# A helical minibinder against ribosome hibernation promoting factor

The starting design was a 63-residue, three-helix minibinder that lay across the β-strands of its target, ribosome hibernation promoting factor from Bacillota. All structures and binding effects described here came from computer modelling, and none was measured in an experiment.

Target sequence: MKMNYVGKNMEVTDALREVTEKKLSKLDKYFQKDIEGNVTFSTQKNRKIIEVTINLPGTIIRAEESSDDMYASIDKAVDILERQIRKYKTKLQKRYQKGETIRFENIVELTQGKEDHKPKLVRRKRFNLKPMSHEEAILQMELLRHNFFVFLDADTDDVSIVYRRKDGDYGLIEPEIK

Starting binder sequence: SNMTREEFIQMGRDLVEIARQAIEKGWDPMQILALLYILLPMYKDHEEIYNQLASLIKIVESQ

Backbone model:
Amino acid sequence: MKMNYVGKNMEVTDALREVTEKKLSKLDKYFQKDIEGNVTFSTQKNRKIIEVTINLPGTIIRAEESSDDMYASIDKAVDILERQIRKYKTKLQKRYQKGETIRFENIVELTQGKEDHKPKLVRRKRFNLKPMSHEEAILQMELLRHNFFVFLDADTDDVSIVYRRKDGDYGLIEPEIK
Amino acid sequence: SNMTREEFIQMGRDLVEIARQAIEKGWDPMQILALLYILLPMYKDHEEIYNQLASLIKIVESQ
Repeated sequence: MKMNYVGKNMEVTDALREVTEKKLSKLDKYFQKDIEGNVTFSTQKNRKIIEVTINLPGTIIRAEESSDDMYASIDKAVDILERQIRKYKTKLQKRYQKGETIRFENIVELTQGKEDHKPKLVRRKRFNLKPMSHEEAILQMELLRHNFFVFLDADTDDVSIVYRRKDGDYGLIEPEIK
Repeated sequence: SNMTREEFIQMGRDLVEIARQAIEKGWDPMQILALLYILLPMYKDHEEIYNQLASLIKIVESQ
């Protein structure tokens, strides 16, 4: 987790940063790559305010919570962020299940059956791929904890693959479909 | 893209390893097959990677 901690009208103590980072780390289980974002602490009279912004592929999730106890505000923000992550995971899975059928047909190989020698279709491969952007595909890969994801690019109408590179960045493969 | 031949070959080796791990972990076989069938013709001129992809296809399809 790579979070930037800032205090607006208060000091960010090492204890506060450590506790906040520990609590936010429960969100790491949803992603294979370190999540990045910003944490801002502030006070207004008796209110202890936290704002958390997390940068995800193709979206930003945010929570702003306040209470009379900063640690309670942190707990609330973490719970809200986790709920938002689960909502995006469900939304992407629902889109995946409603995808259009894309056909990748193999060259038909003759069956070596004993009954006749007429050519038969031995295999046909059909893949149900949902239209999405490459940013949504990366988010889907992260939430599934996969290292690749095959999808229909909604912008190009072409089949594409996102994958995790060894350097921690993502690769995009846009094969030619004939 | 400005990908070099060495980078293209290394990408193929990395994707073969990704596919092997996906098979071992029991991930969605349709996603694995889609990946493998897309990659196979891209590496038609690289015998090592091509044969590895074809072998993985046979493994997934035998399940």

Below, residues numbered up to 63 are the binder's, and all higher numbers are the target's. Helix 1 set M11, L15 and I18 against a patch formed by F148, Y163 and I173. Helix 2 ran over a largely hydrophobic surface that included F127, F148, V150 and I161. The loop between those helices reached Y96 and H146, while helix 3 met R123 and K125 through E61. Each variant was built on the best design so far, called the baseline, and compared with it.

## The contact face and the outside of helix 1

The variant L15->M/L35->T/E61->K involved all three helices. L15 had rested on Y163 and I173, L35 had lain against F148 and I161, and E61 had formed salt bridges with R123 and K125. The combination was predicted to destabilize the complex severely, and no reliable binding pose emerged. A lysine facing positive charges and a small polar threonine on a hydrophobic patch were both plausible causes, but their effects could not be separated from each other or from that of the methionine.

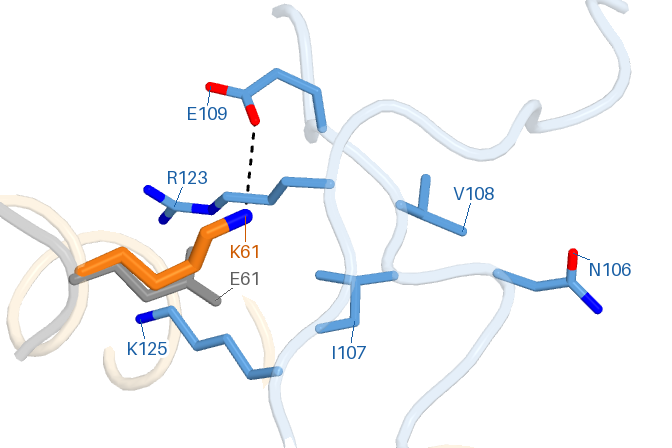
E61->K is shown near target R123, K125 and N106 to E109, with the old side chain in gray, the new one in orange and target residues in blue. In every panel, a dashed line is a polar contact in that particular model; the text counts only contacts that most of the models share.

E6->A removed a helix 1 charge that had no persistent contact with the target. Predicted stability was essentially unchanged, and the baseline was kept. The alanine made no lasting contact either, which suggested that this position lay outside the interface.

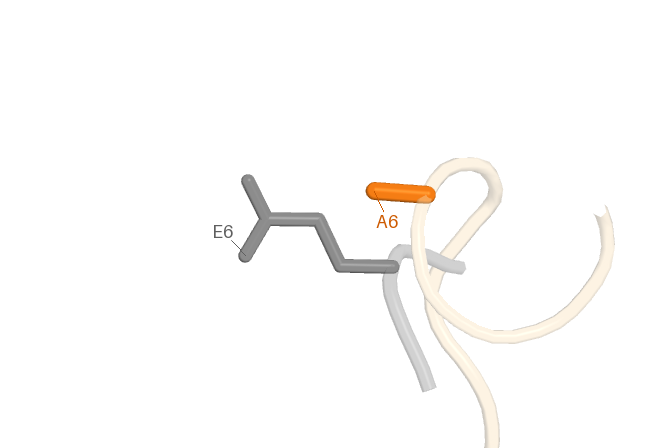
E6->A is shown with no target residue near enough to draw.

## Helix 2 and the target's strands

In M30->V/Q31->Y/Y37->D, all the mutations fell in helix 2. M30 had touched F127, and Y37 had leaned on N106, K125 and F127. Q31 had nestled against F148, F149 and V150 while hydrogen bonding to the V150 backbone. The prediction was a much less stable complex, with no dependable placement of the binder. Tyrosine probably could not reproduce the glutamine's hydrogen bond, and aspartate offered little to replace an aromatic ring.

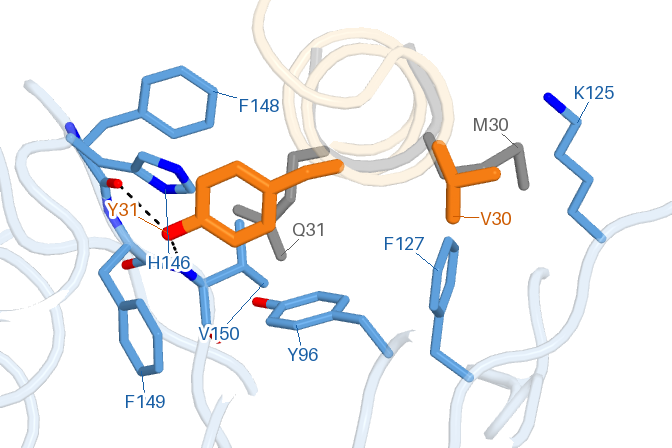
Q31->Y and M30->V are shown with target residues including F127, F148, F149 and V150.

Q31->L changed only the glutamine that bonded to the V150 backbone. On its own, it was predicted to destabilize the complex greatly, leaving the pose uncertain. Leucine is similar in size but has no side-chain amide, so the likely cost was a target backbone group covered without a hydrogen-bonding partner. Hydrophobic neighbors do not always call for a hydrophobic residue.

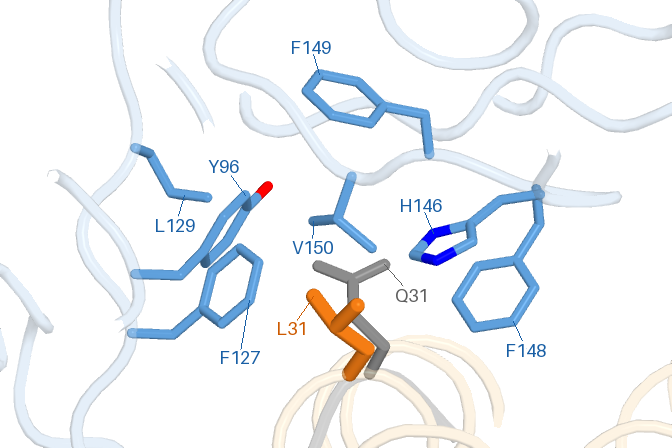
Q31->L is shown among target residues including Y96, F148, F149 and V150.

L15->I/M30->F/Q31->M altered the same glutamine, along with the leucine on Y163 and I173 and the methionine on F127. Modelled stability fell sharply, and the new contacts could not be trusted. Methionine is flexible like glutamine but also lacks its amide. That fitted the hydrogen-bond explanation, although the branched isoleucine or bulky phenylalanine may have contributed.

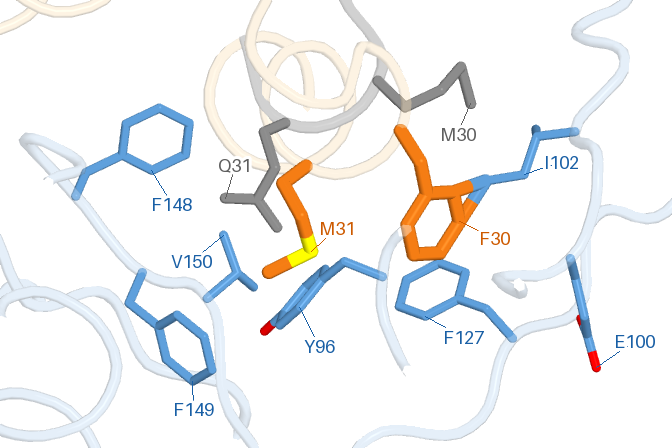
Q31->M and M30->F are shown with target residues including Y96, I102, F127 and V150.

Next came A22->K/A34->D/L35->I. A22 in helix 1 had only grazed F148, whereas A34 had sat against F127 and V150, and L35 against F148 and I161. A large destabilization was predicted, with no convincing pose. Burying an aspartate between hydrophobic side chains would carry a high desolvation cost, making it a reasonable suspect, though it was not tested alone.

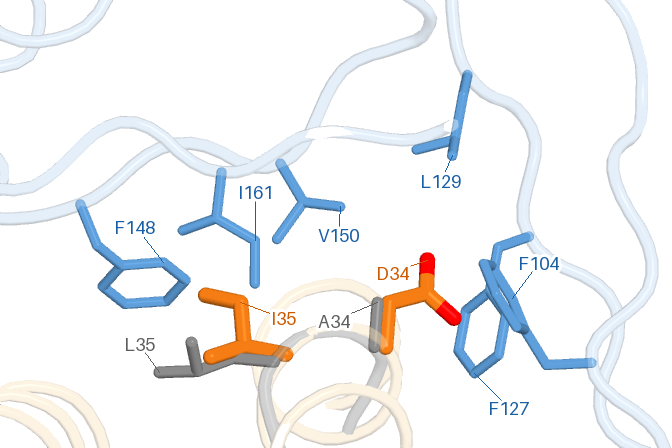
L35->I and A34->D are shown near target F127, F148, V150 and I161, with the variant overlaid on the baseline's pose.

D28->S/L39->V/M42->V shortened residues toward both ends of helix 2. D28, in the preceding loop, had hydrogen bonded to Y96, while M42 had pressed on I173 and L39 had just brushed it. Together they were predicted to destabilize the complex heavily, and the binder's position became unclear. The shorter side chains may have failed to reach their partners, and valine also tends to be less favorable in a helix.

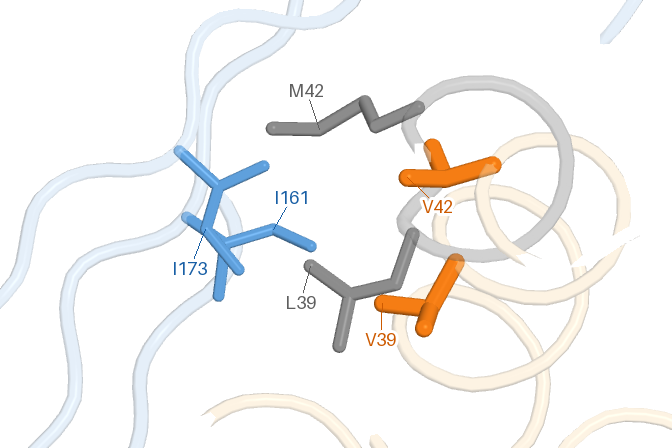
L39->V and M42->V are shown beside target I161 and I173.

L33->K/L35->E/L39->D put charges in place of leucines that had contacted F127, the F148 and I161 pair, and, faintly, I173. The modelled complex was far less stable and had no well-defined arrangement. These charges probably had to give up water against a nonpolar surface, and they may also have disturbed the binder's own fold.

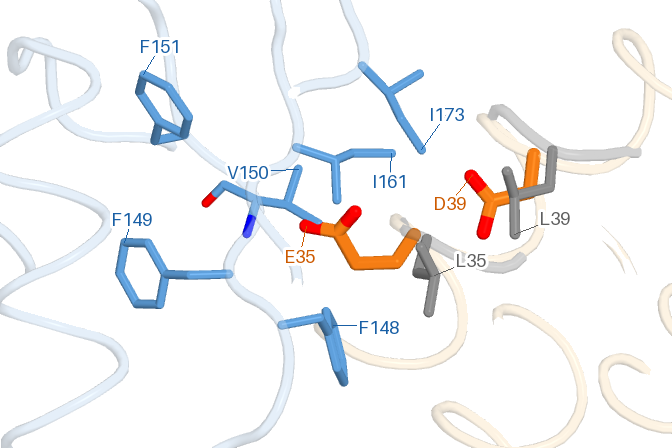
L35->E and L39->D are shown near target F148, V150, I161 and I173, with the variant superimposed on the baseline's pose.

## Helix 3 and the edge near target F127

S55->A changed a helix 3 serine that had made no regular contact with the target. The mutation was predicted to be about neutral and was not retained. Alanine likewise stayed clear of the target, the probable reason that little changed. Binder Y37 lost its contact with N106, at no evident cost.

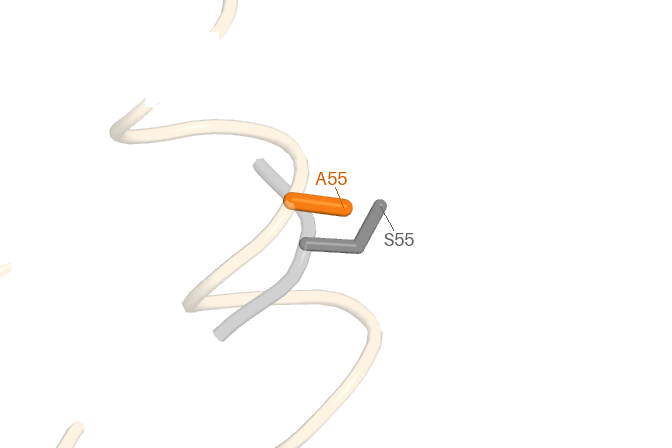
S55->A is shown without target residues, as none lay close enough.

E6->A/M30->E/S55->E combined two positions away from the interface with the methionine that had lain on F127. This variant was predicted to stabilize the complex, and all three mutations entered the baseline. E30 traded the F127 packing for a hydrogen bond to the backbone of N128, while A6 and E55 formed no steady contacts. That bond was an appealing explanation, especially as E6->A alone had been neutral. However, neither glutamate was tested separately, and the change in overall charge could also have mattered.

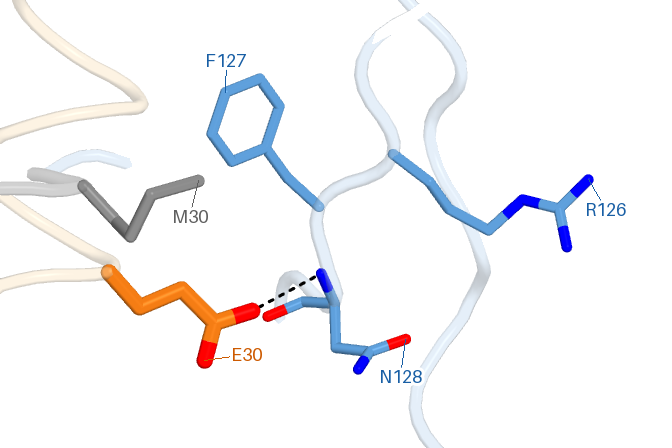
M30->E is shown alongside target R126, F127 and N128.

## The helix 1 patch and the salt bridges

M11->F/D14->L/E30->D was made on this new baseline. M11 had contacted Y163 and I173, D14 had formed a salt bridge with K166, and E30 had bonded to the N128 backbone. Predicted stability dropped steeply, and no credible pose remained. Leucine could not keep the salt bridge, phenylalanine may have crowded the patch, and aspartate may have been too short to reach N128. Any of these could have contributed.

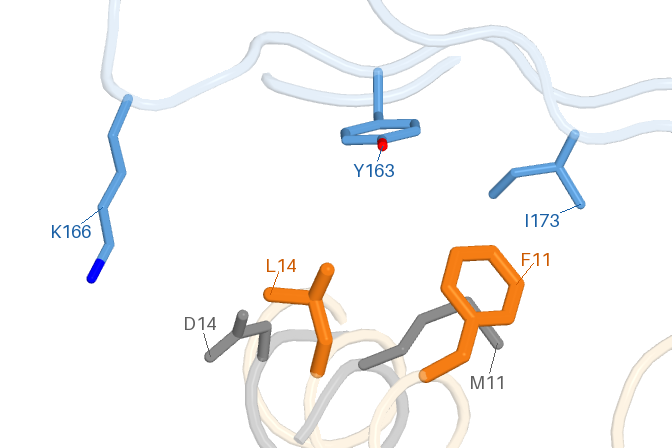
M11->F and D14->L are shown with target Y163, K166 and I173.

E61->S replaced the helix 3 glutamate that had paired with R123 and K125. It was predicted to destabilize the complex and was dropped. The serine made only glancing contact with K125 and formed neither salt bridge. Because this was a single mutation, it supported the idea that a negative charge here helped hold helix 3 to the target.

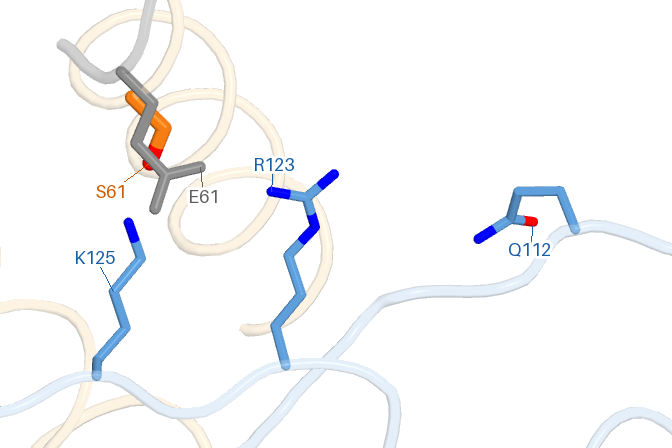
E61->S is shown near target Q112, R123 and K125.

L15->S put a small polar residue where leucine had covered Y163 and I173. The result was a major predicted destabilization, with the binding pose unresolved. Serine probably left a gap in the hydrophobic packing. Methionine and isoleucine had appeared here only alongside other mutations, so whether the site required leucine specifically remained open.

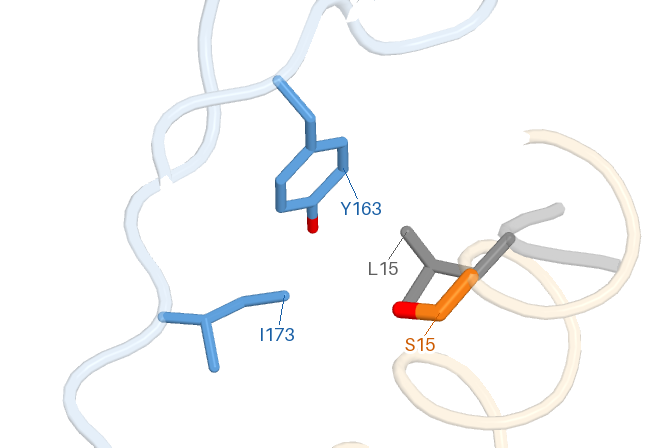
L15->S is shown facing target Y163 and I173.

## The loop and the helix 2 packing surface

W27->E changed a loop tryptophan that, in the baseline, had leaned on H146 and F148. The mutation was predicted to stabilize the complex and was carried forward. E27 still touched H146 but no longer reached F148, so the contacts alone did not explain the gain. Glutamate may have suited the electrostatics near R145 and H146, although no salt bridge appeared.

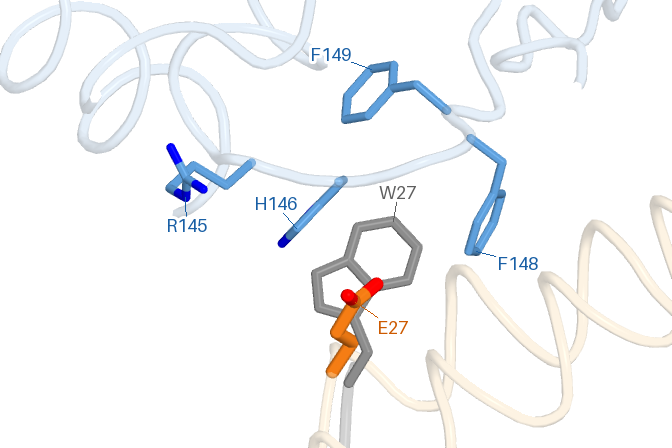
W27->E is shown with target R145, H146, F148 and F149.

A34->V/L40->Y/M42->F enlarged three side chains on helix 2. In the baseline, A34 had met F127 and V150, L40 had touched L110, and M42 had rested on I173. The variant was predicted to destabilize the complex strongly. V34 added F104 to its partners, Y40 added V108, and F42 shifted from I173 to P175. Elsewhere, E30 settled on F127 and lost its bond to N128, and Q31 lost contact with F149. The extra bulk may have nudged the helix out of its earlier fit, costing more than the new contacts supplied.

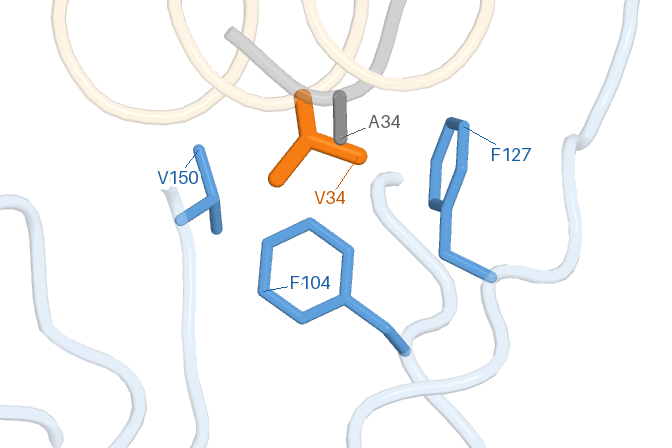
A34->V is shown against target F104, F127 and V150.

E27->R reversed the charge of the loop residue that had touched H146. The model predicted a less stable complex, so glutamate stayed. R27 hydrogen bonded to the backbone of R145, but bringing a positive charge near that arginine may have outweighed the bond. This reading also fitted the earlier gain from replacing neutral tryptophan with glutamate.

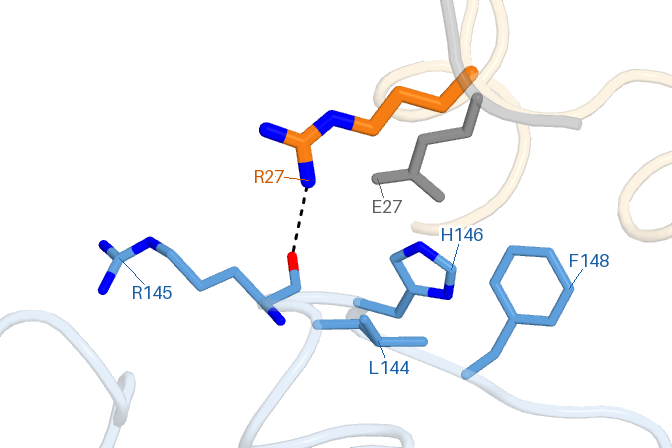
E27->R is shown near target L144, R145, H146 and F148.

## The whole interface

The best design carried E6->A/W27->E/M30->E/S55->E and was predicted to form a far more stable complex than the starting design, with a confidently modelled interface.

Final binder sequence: SNMTRAEFIQMGRDLVEIARQAIEKGEDPEQILALLYILLPMYKDHEEIYNQLAELIKIVESQ

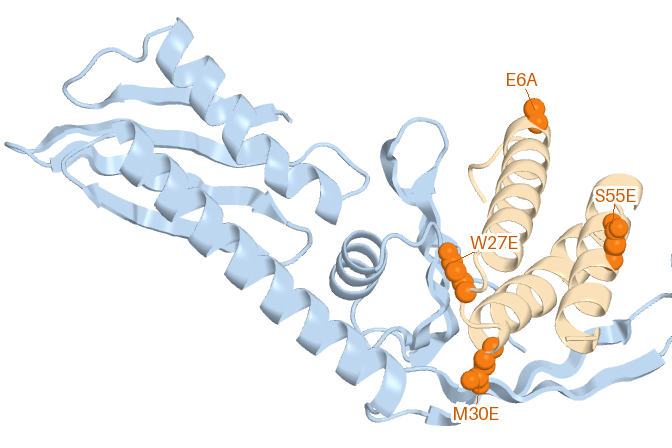
The final complex is shown with the target in pale blue, the binder in pale orange and the side chains that differ from the start as orange spheres.

The predictions favored a closely fitted hydrophobic center. Binder M11, L15 and I18 covered the region around target Y163, while L33, A34, L35, Y37, I38 and M42 spanned F127, V150, I161 and I173. The clearest evidence for a sizeable nonpolar side chain was at position 15. Support for a small residue at 34 and leucine at 35 came only from combined mutations, and I18 and I38 were never varied.

The favored polar residues matched particular target groups: glutamine at 31 for the V150 backbone, glutamate at 61 for R123 and K125, and glutamate at 27 beside H146. The best design also paired E30 with the N128 backbone, D14 with K166 and D28 with Y96, though none of these was tested alone. The predictions argued against losing the amide at 31 or the acid at 61, placing a positive charge at 27, putting polar or charged residues in the hydrophobic center, and enlarging several helix 2 side chains at once.